Designing an antibody against an Lrp/AsnC ligand binding domain

How does an antibody grip a surface where acidic side chains lie among hydrophobic ones? Covering the hydrophobic groups sheds water favorably, but covering a carboxylate is costly unless a new partner replaces the water it loses. That is the problem posed by this Lrp/AsnC ligand binding domain-containing protein from Jannaschia.

The target sequence is MHCVFVQIRCRPGTTYAVADAIVLREIHSELYSTSGEFDLLMKLYIPEGADTGRFINDNLLDIDGIERTFTTITFNTF

The starting antibody Fv is VH: EVQLVESGGGLVKPGGSLKLSCAASGFTFSKHSMSWVRQTPEKRLEWVAMILGYNGKTYYPDSVKGRFTISRDNAKNTLYLQMSSLRSEDTAMYYCARSKIYFGFDYWGQGTLVTVSA VL: DIQMTQSPASQSASLGESVTITCLASQTVSYNLAWYQQKPGKSPQLLIYAVNNLADGVPSRFSGSGSGTKFSFKISSLQAEDFVSYYCQQGRDYPWTFGGGTKLEIK

Predicted complex (target, then binder):
């Protein structure tokens, strides 16, 4: 599995409901509320051989309240 | 080493109550979602309760909702299942299980047997 | 609820053979599928998570494949300890549901 970070922007008033749905699915390694343009920051691991974009779409974007995501792909840990 | 040890199972009559415990060690208990999973005499596995590590919210399938209450005591590293209004179909081996990030239950206890019989 | 249809319910095989067990989901579970082994008198033990990732200490003769609604679990070169029960489980949507199980018996 490989690590990615996903920033999530939610419709106003939906951030806690979105966080609850993510936690219930247990797709995250870490999940934080954040200030700024996005409402949540998620660390997750993508299965080997999976398309990162498809995996995120299939497991995240059907949650009501998500307006957009921004995915950061990692290459190395130090 | 991750360990989960259930206790509190036994024989109970229909309509009765029973409280199960699960002692956890070898990991940061408060950070993990925990579940109870039961196995019927027919060997079918059924998830019956979850409590989230993140916010302590609880979840149940319709088959036990309103009759079972999952709880945790993070100071004692202990998970509980309070069962009420027990029925014969609740007869099962009850396992305490830790949620694996993303895709299942990565550690299971040995189970405690609950028998509901007249 | 997502129903998991596991087949076969039981299967006989000989040492050194290969077997494949199948789970069908009633709707997509993407890659959110796990496989468990259960020895008699023991609790289930995670073998495979996220379709095809071996849990720590699991021998390479175990493998998983599939996505969406159809998933396969394969054991190559069967050994004596492999003749036990196996279950799939979807982790996509609440409530979490298991397949009905497969008991593998030695011929």
């Amino acid at each position: 599995m490989h690590c990615v970070f996903v920033q999530i922007r939610c419709r106003p008033g939906t951030t806690y409901a979105v966080a609850d749905a993510i936690v219930l699915r247990e797709i995250h390694s870490e999940l934080y509320s954040t200030s700024g343009e996005f409402d949540l920051l998620m660390k997750l691991y993508i299965p080997e051989g999976a398309d990162t974009g498809r995996f995120i779409n299939d497991n995240l974007l059907d949650i009501d309240g998500i307006e957009r995501t921004f995915t950061t792909i990692t290459f190395n840990t130090f | 080493e991750v360990q989960l040890v259930e206790s509190g199972g036994g024989l109970v009559k229909p309509g009765g109550s029973l409280k199960l415990s699960c002692a956890a060690s070898g990991f940061t208990f408060s950070k993990h979602s925990m579940s109870w999973v039961r196995q019927t005499p027919e060997k079918r596995l059924e998830w019956v309760a979850m409590i989230l590590g993140y916010n302590g919210k609880t979840y149940y399938p319709d088959s036990v909702k309103g009759r079972f209450t999952i709880s945790r005591d993070n100071a004692k590293n202990t998970l509980y299942l309070q069962m009420s209004s027990l029925r014969s179909e609740d007869t099962a081996m009850y396992y305490c299980a830790r949620s694996k990030i993303y895709f299942g239950f990565d550690y299971w206890g040995q189970g405690t047997l609950v028998t509901v019989s007249a | 609820d997502i129903q998991m249809t596991q087949s076969p319910a039981s299967q006989s095989a000989s040492l050194g053979e290969s077997v494949t067990i199948t789970c069908l989901a009633s709707q997509t579970v993407s890659y959110n599928l796990a496989w468990y082994q259960q020895k008699p008198g023991k609790s289930p033990q995670l073998l495979i998570y996220a379709v095809n990732n071996l849990a720590d200490g699991v021998p390479s003769r175990f493998s998983g494949s599939g996505s969406g609604t159809k998933f396969s679990f394969k054991i190559s070169s069967l050994q004596a300890e492999d003749f036990v029960s196996y279950y799939c489980q979807q982790g996509r949507d609440y409530p979490w549901t298991f397949g009905g199980g497969t008991k593998l018996e030695i011929k």

Every complex here is a computed model, and every binding outcome is a prediction drawn from those models. Antibody residues are marked VH or VL, and numbering runs sequentially along each chain. The starting design is the first running best.

What happens with VH Y59F and VL Y31F? Predicted affinity falls. The VH tyrosine rests on target L24, and the VL tyrosine on target A50 and F55. Both replacements keep the ring and remove the hydroxyl, but the variant has no reliable pose to show which loss matters.

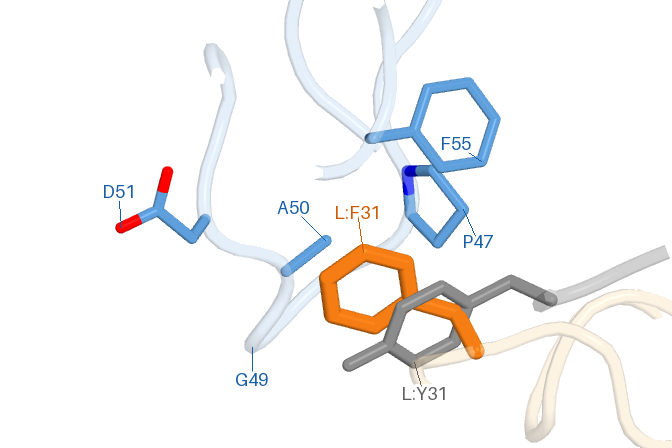
VL Y31F near target P47, A50 and F55, with the old side chain gray, the new one orange and target residues blue. In every panel, a dashed line is a polar contact in that particular model; the text counts only contacts that most of the models share.

What about VH I101K with VL R92K? The prediction is essentially unchanged, and the running best stays. In CDR-H3, an isoleucine that grazes target E26 becomes a lysine hydrogen bonded to target H28. In CDR-L3, lysine keeps arginine's salt bridge to target D62 and its bond to the target D58 backbone, but also its awkward closeness to the positive target R25.

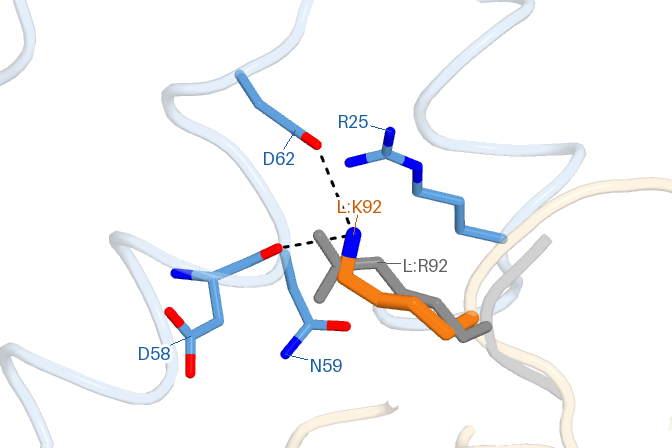
VL R92K with target R25, D58, N59 and D62.

How do VH Y54H and VH Y102K fare? They are predicted to impair binding. VH Y54 covers target V23, while VH Y102 lies on target I27 and hydrogen bonds to the target Y45 backbone. No dependable pose emerges, though histidine and lysine are plausibly poorer covers for such hydrophobic side chains.

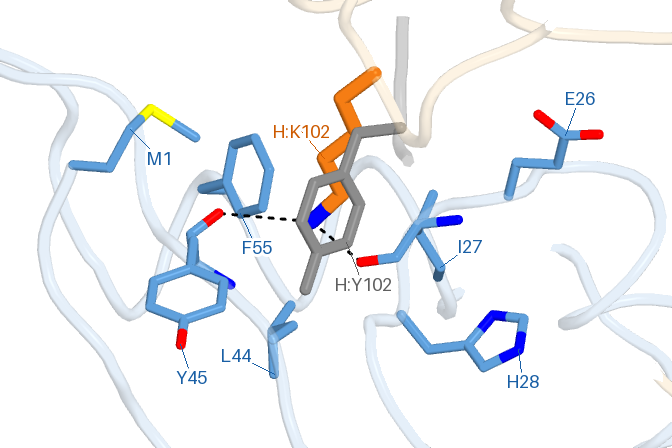
VH Y102K with target E26, I27, Y45 and F55.

And VH Y54V with VH Y59S? This trial comes out behind in the prediction. The two CDR-H2 tyrosines lie against target V23 and L24 on a helix. Shorter side chains may fail to reach them, but the model cannot place the variant with confidence.

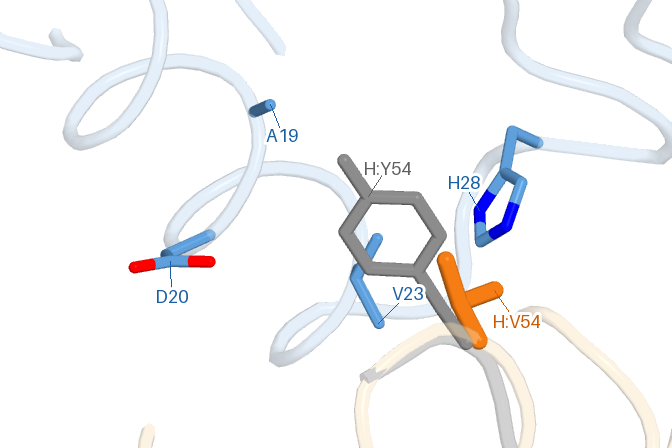
VH Y54V laid onto the earlier design's pose, near target D20, V23 and H28.

What follows from VH I101G and VL G91K? The pair is predicted to improve binding and enters the running best. VH 101 only brushes target E26 before and after. At VL 91, a glycine without lasting contact becomes a lysine that forms a salt bridge with E26. Pairing that acid is a likely benefit, although the new glycine may contribute too.

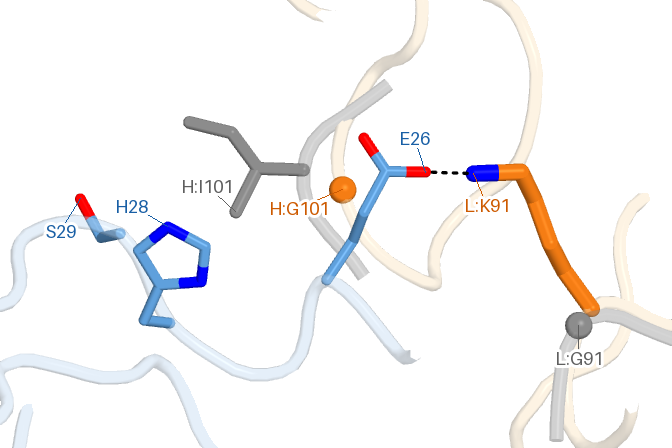
VH I101G and VL G91K with target E26, H28 and S29.

What does VL N52K do alone? Predicted affinity rises, and the lysine is kept. This CDR-L2 asparagine hydrogen bonds to the target E48 backbone, whereas lysine only skims target E48 and G49, and VL N53 takes up a bond to that backbone. The contacts explain little, though longer-range attraction to the acidic loop is possible.

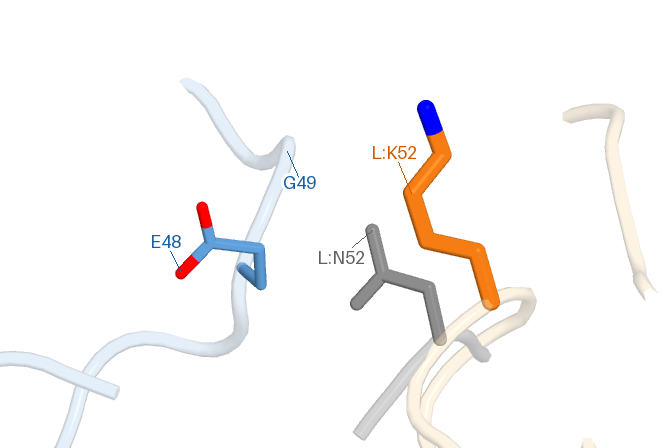
VL N52K with target E48 and G49.

How about VH S30D, VH L52Y and VL W96T together? The design is predicted to bind more tightly, so all three carry forward. At VH 52, tyrosine keeps leucine's contact with target V23 and also reaches target H28, touching it and hydrogen bonding to it. VL 96 gives up its contact with target L24, and VH 30 has no regular partner either way. The tyrosine is an attractive explanation, but this trial does not isolate it.

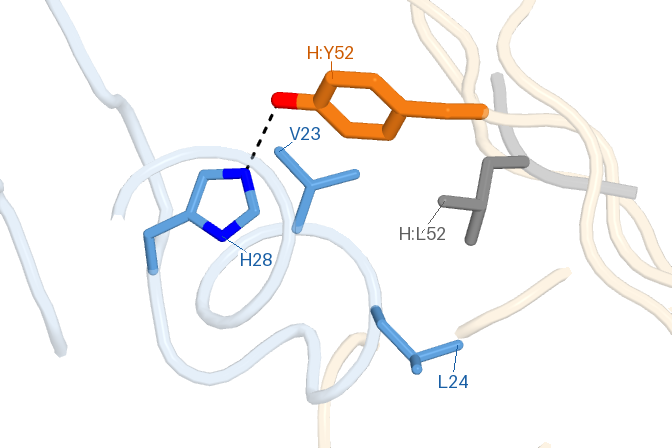
VH L52Y with target V23, L24 and H28.

What is the effect of VL S30N? Predicted affinity falls sharply. The CDR-L1 serine touches target D58 and hydrogen bonds to target N59. Asparagine bonds to the D58 backbone instead, and neighboring VL Y31 loses target A50. The larger side chain may disturb how the loop sits.

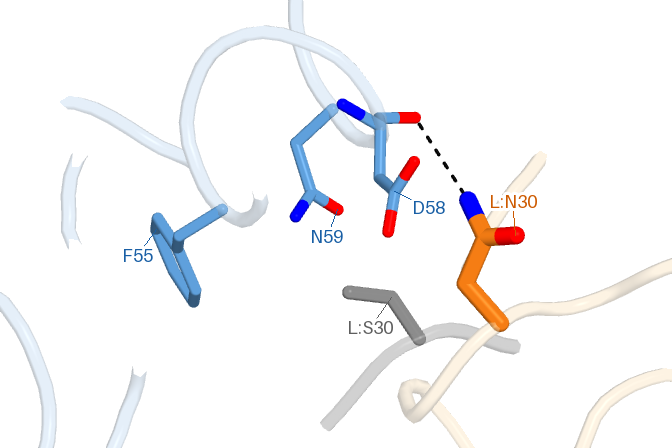
VL S30N with target F55, D58 and N59.

What about VL Y31F with VL R92I? The variant is predicted to bind more weakly. Phenylalanine preserves the contacts with target A50 and F55. Isoleucine touches target N59 and removes the like charge beside target R25, but forfeits the D62 salt bridge and the D58 backbone bond. Those losses may outweigh the relief, though the missing hydroxyl could also count.

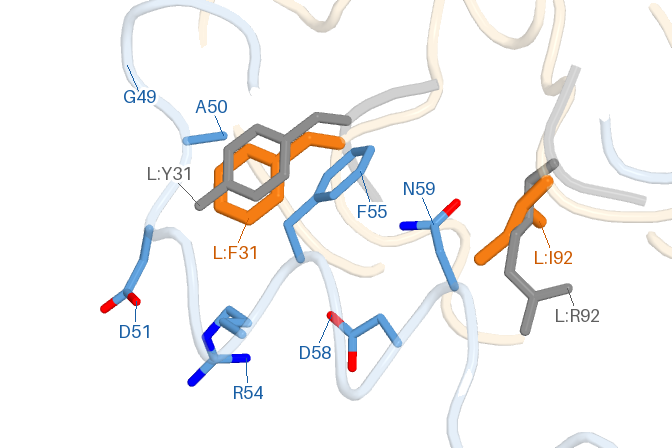
VL Y31F and VL R92I with target A50, F55, D58 and N59.

Where do VL N53T and VL Y94K lead? They come out ahead in the prediction and join the running best. VL 53 stays at the fringe, near target M1 and E48. At VL 94, lysine retains tyrosine's contact with target L24 while adding a bond to its backbone and a salt bridge to target E26. A hydrocarbon stem with a charged tip seems well suited to a leucine beside an acid.

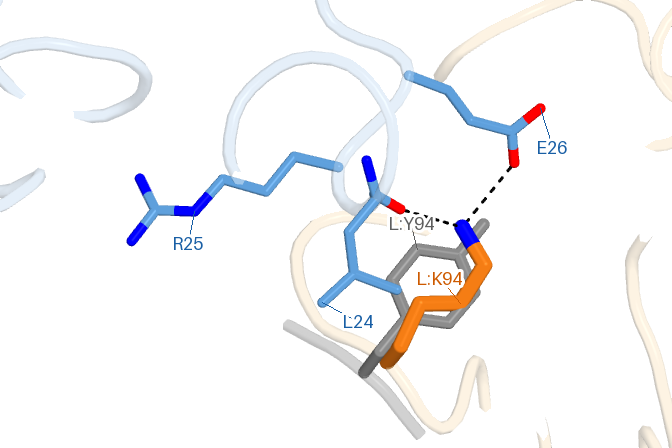
VL Y94K with target L24, R25 and E26.

What comes of VH Y52E and VL Y31N? They are predicted to impair binding severely. One ring leaves target V23 and H28, and the other leaves target P47, A50 and F55. No trustworthy pose results, but lost hydrophobic cover and a new acid near an acidic surface are reasonable suspects.

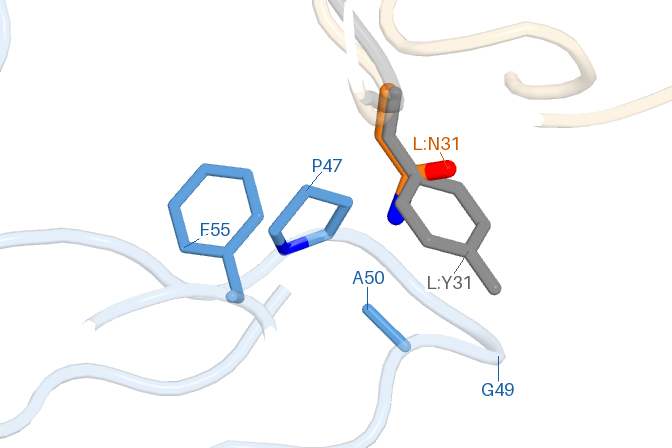
VL Y31N laid onto the earlier design's pose, near target P47, A50 and F55.

And VL A50S with VL R92K? The design comes out far behind in the prediction. Serine sits against target P47, which alanine only grazes. Lysine keeps the target D58 backbone bond and stays near target R25, but here misses the D62 salt bridge. It held that bridge in the earlier neutral trial, so its effect may depend on its surroundings, or the serine may be responsible.

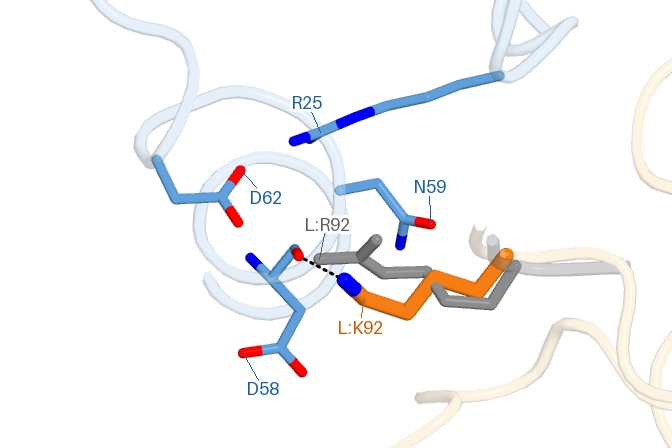
VL R92K with target R25, D58, N59 and D62.

How do VH Y52F and VH S99G fare? Predicted affinity drops steeply. Phenylalanine lies on target V23, L24 and E26 but loses target H28, while glycine removes serine's hydrogen bond to E26. Each replacement deletes a bonding hydroxyl, and the added nonpolar contact apparently cannot compensate.

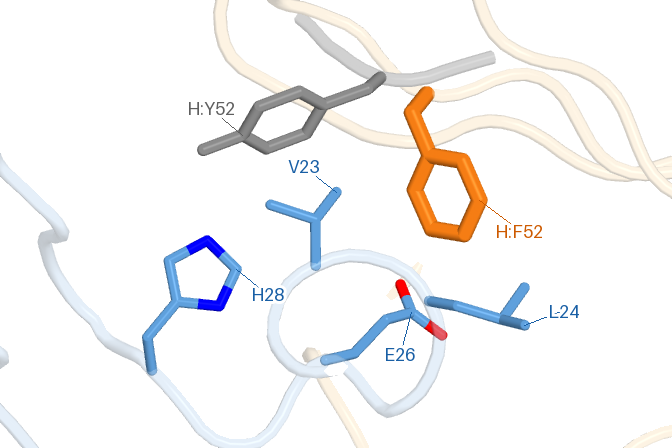
VH Y52F with target V23, L24, E26 and H28.

What happens with VL K91N and VL R92S? The variant is predicted to bind much more weakly. These CDR-L3 positions supply salt bridges to target E26 and D62, which short neutral side chains cannot make. That is a plausible cause, though the pose is too uncertain to confirm it.

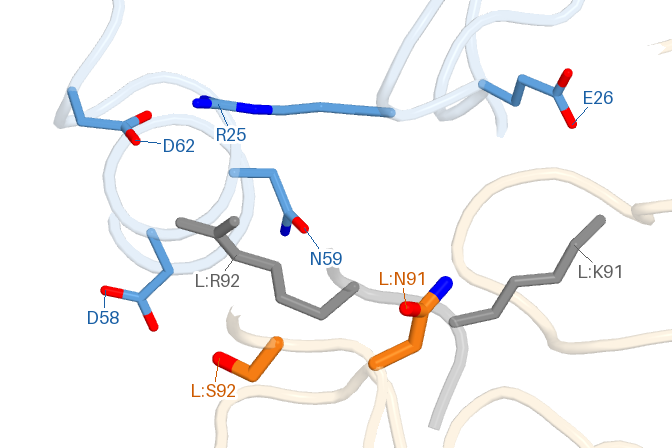
VL K91N and VL R92S with target R25, E26, D58 and D62.

What about VH Y52N with VH G101N? The pair is predicted to impair binding. Asparagine at VH 52 touches target V23 and bonds to its backbone, but lacks tyrosine's reach to target H28. At VH 101, a glancing contact with target E26 gives way to a bond to the H28 backbone. New hydrogen bonds seem an inadequate substitute for the ring.

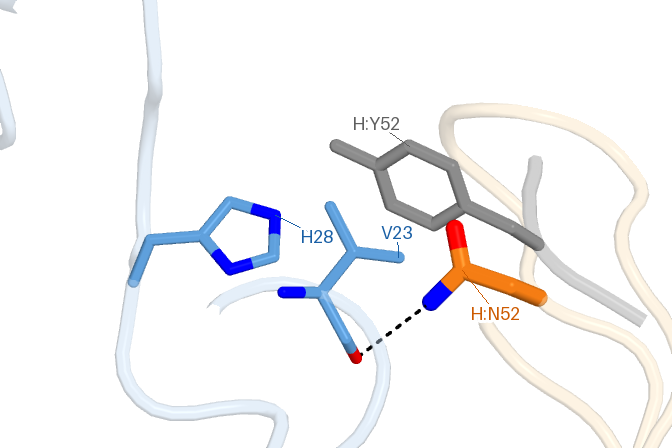
VH Y52N with target V23 and H28.

What do VH Y102F, VL Y31S and VL K94Y produce? Predicted affinity falls a long way. VH 102 keeps target I27 and F55 but loses P47 and its bonds to the E26 and Y45 backbones. VL 31 abandons target P47, A50 and F55. VL 94 still touches target L24, without the backbone bond or the E26 salt bridge. Any of these losses could contribute.

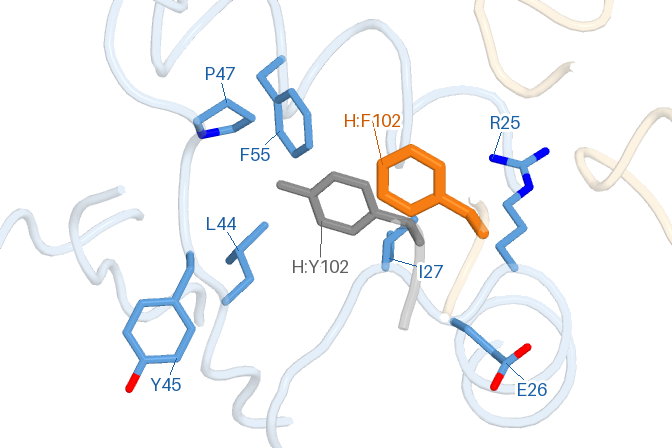
VH Y102F with target E26, I27, Y45, P47 and F55.

And VH G56S with VL N32S? They are predicted to improve binding, and both are kept. VH 56 makes no lasting contact before or after. VL 32 loses its hydrogen bond to target N59, while VH Y102 trades its target Y45 bond for one to N59, and VH F103 meets target P47. The smaller serine may leave room for this rearrangement.

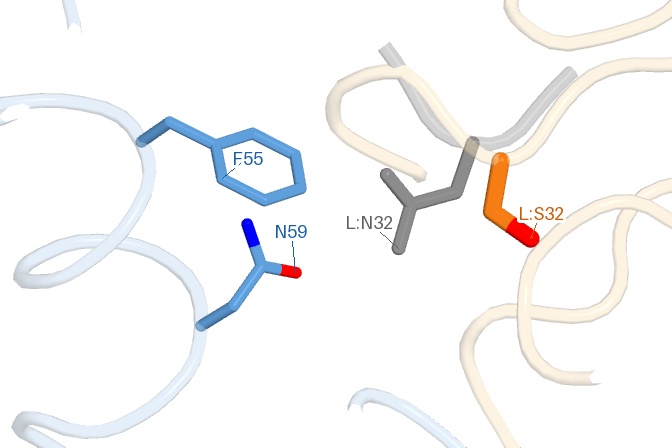
VL N32S with target F55 and N59.

This design is the best overall, far ahead of the start in the prediction and with a confidently modelled interface. It carries VH S30D, L52Y, G56S and I101G, and VL N32S, N52K, N53T, G91K, Y94K and W96T.

Its sequences are VH: EVQLVESGGGLVKPGGSLKLSCAASGFTFDKHSMSWVRQTPEKRLEWVAMIYGYNSKTYYPDSVKGRFTISRDNAKNTLYLQMSSLRSEDTAMYYCARSKGYFGFDYWGQGTLVTVSA VL: DIQMTQSPASQSASLGESVTITCLASQTVSYSLAWYQQKPGKSPQLLIYAVKTLADGVPSRFSGSGSGTKFSFKISSLQAEDFVSYYCQQKRDKPTTFGGGTKLEIK

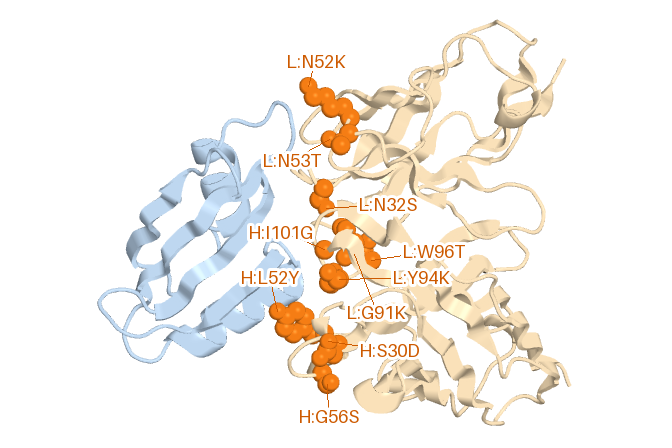
The whole final complex, with the target pale blue, the binder pale orange and side chains that differ from the start as orange spheres.

So what does this target want? The predictions favor positive side chains facing its acids: lysines at VL 91 and 94 for target E26, arginine at VL 92 for target D62, and lysines at VH 57 and VL 52 by target D20 and E48. They favor tyrosines over the hydrophobic patches: VH 52 across target V23 and H28, VH 59 on target L24, VH 102 on target I27 and F55, and VL 31 on target P47, A50 and F55. Small serines suit VL 30 and 32 near target N59, and VH 99 beside target E26.

The predictions disfavor shrinking those tyrosines or stripping their hydroxyls, neutralizing the CDR-L3 charges, and enlarging VL 30 to asparagine. Since most replacements are tested in combination, these patterns are firmer than the credit due to any one residue.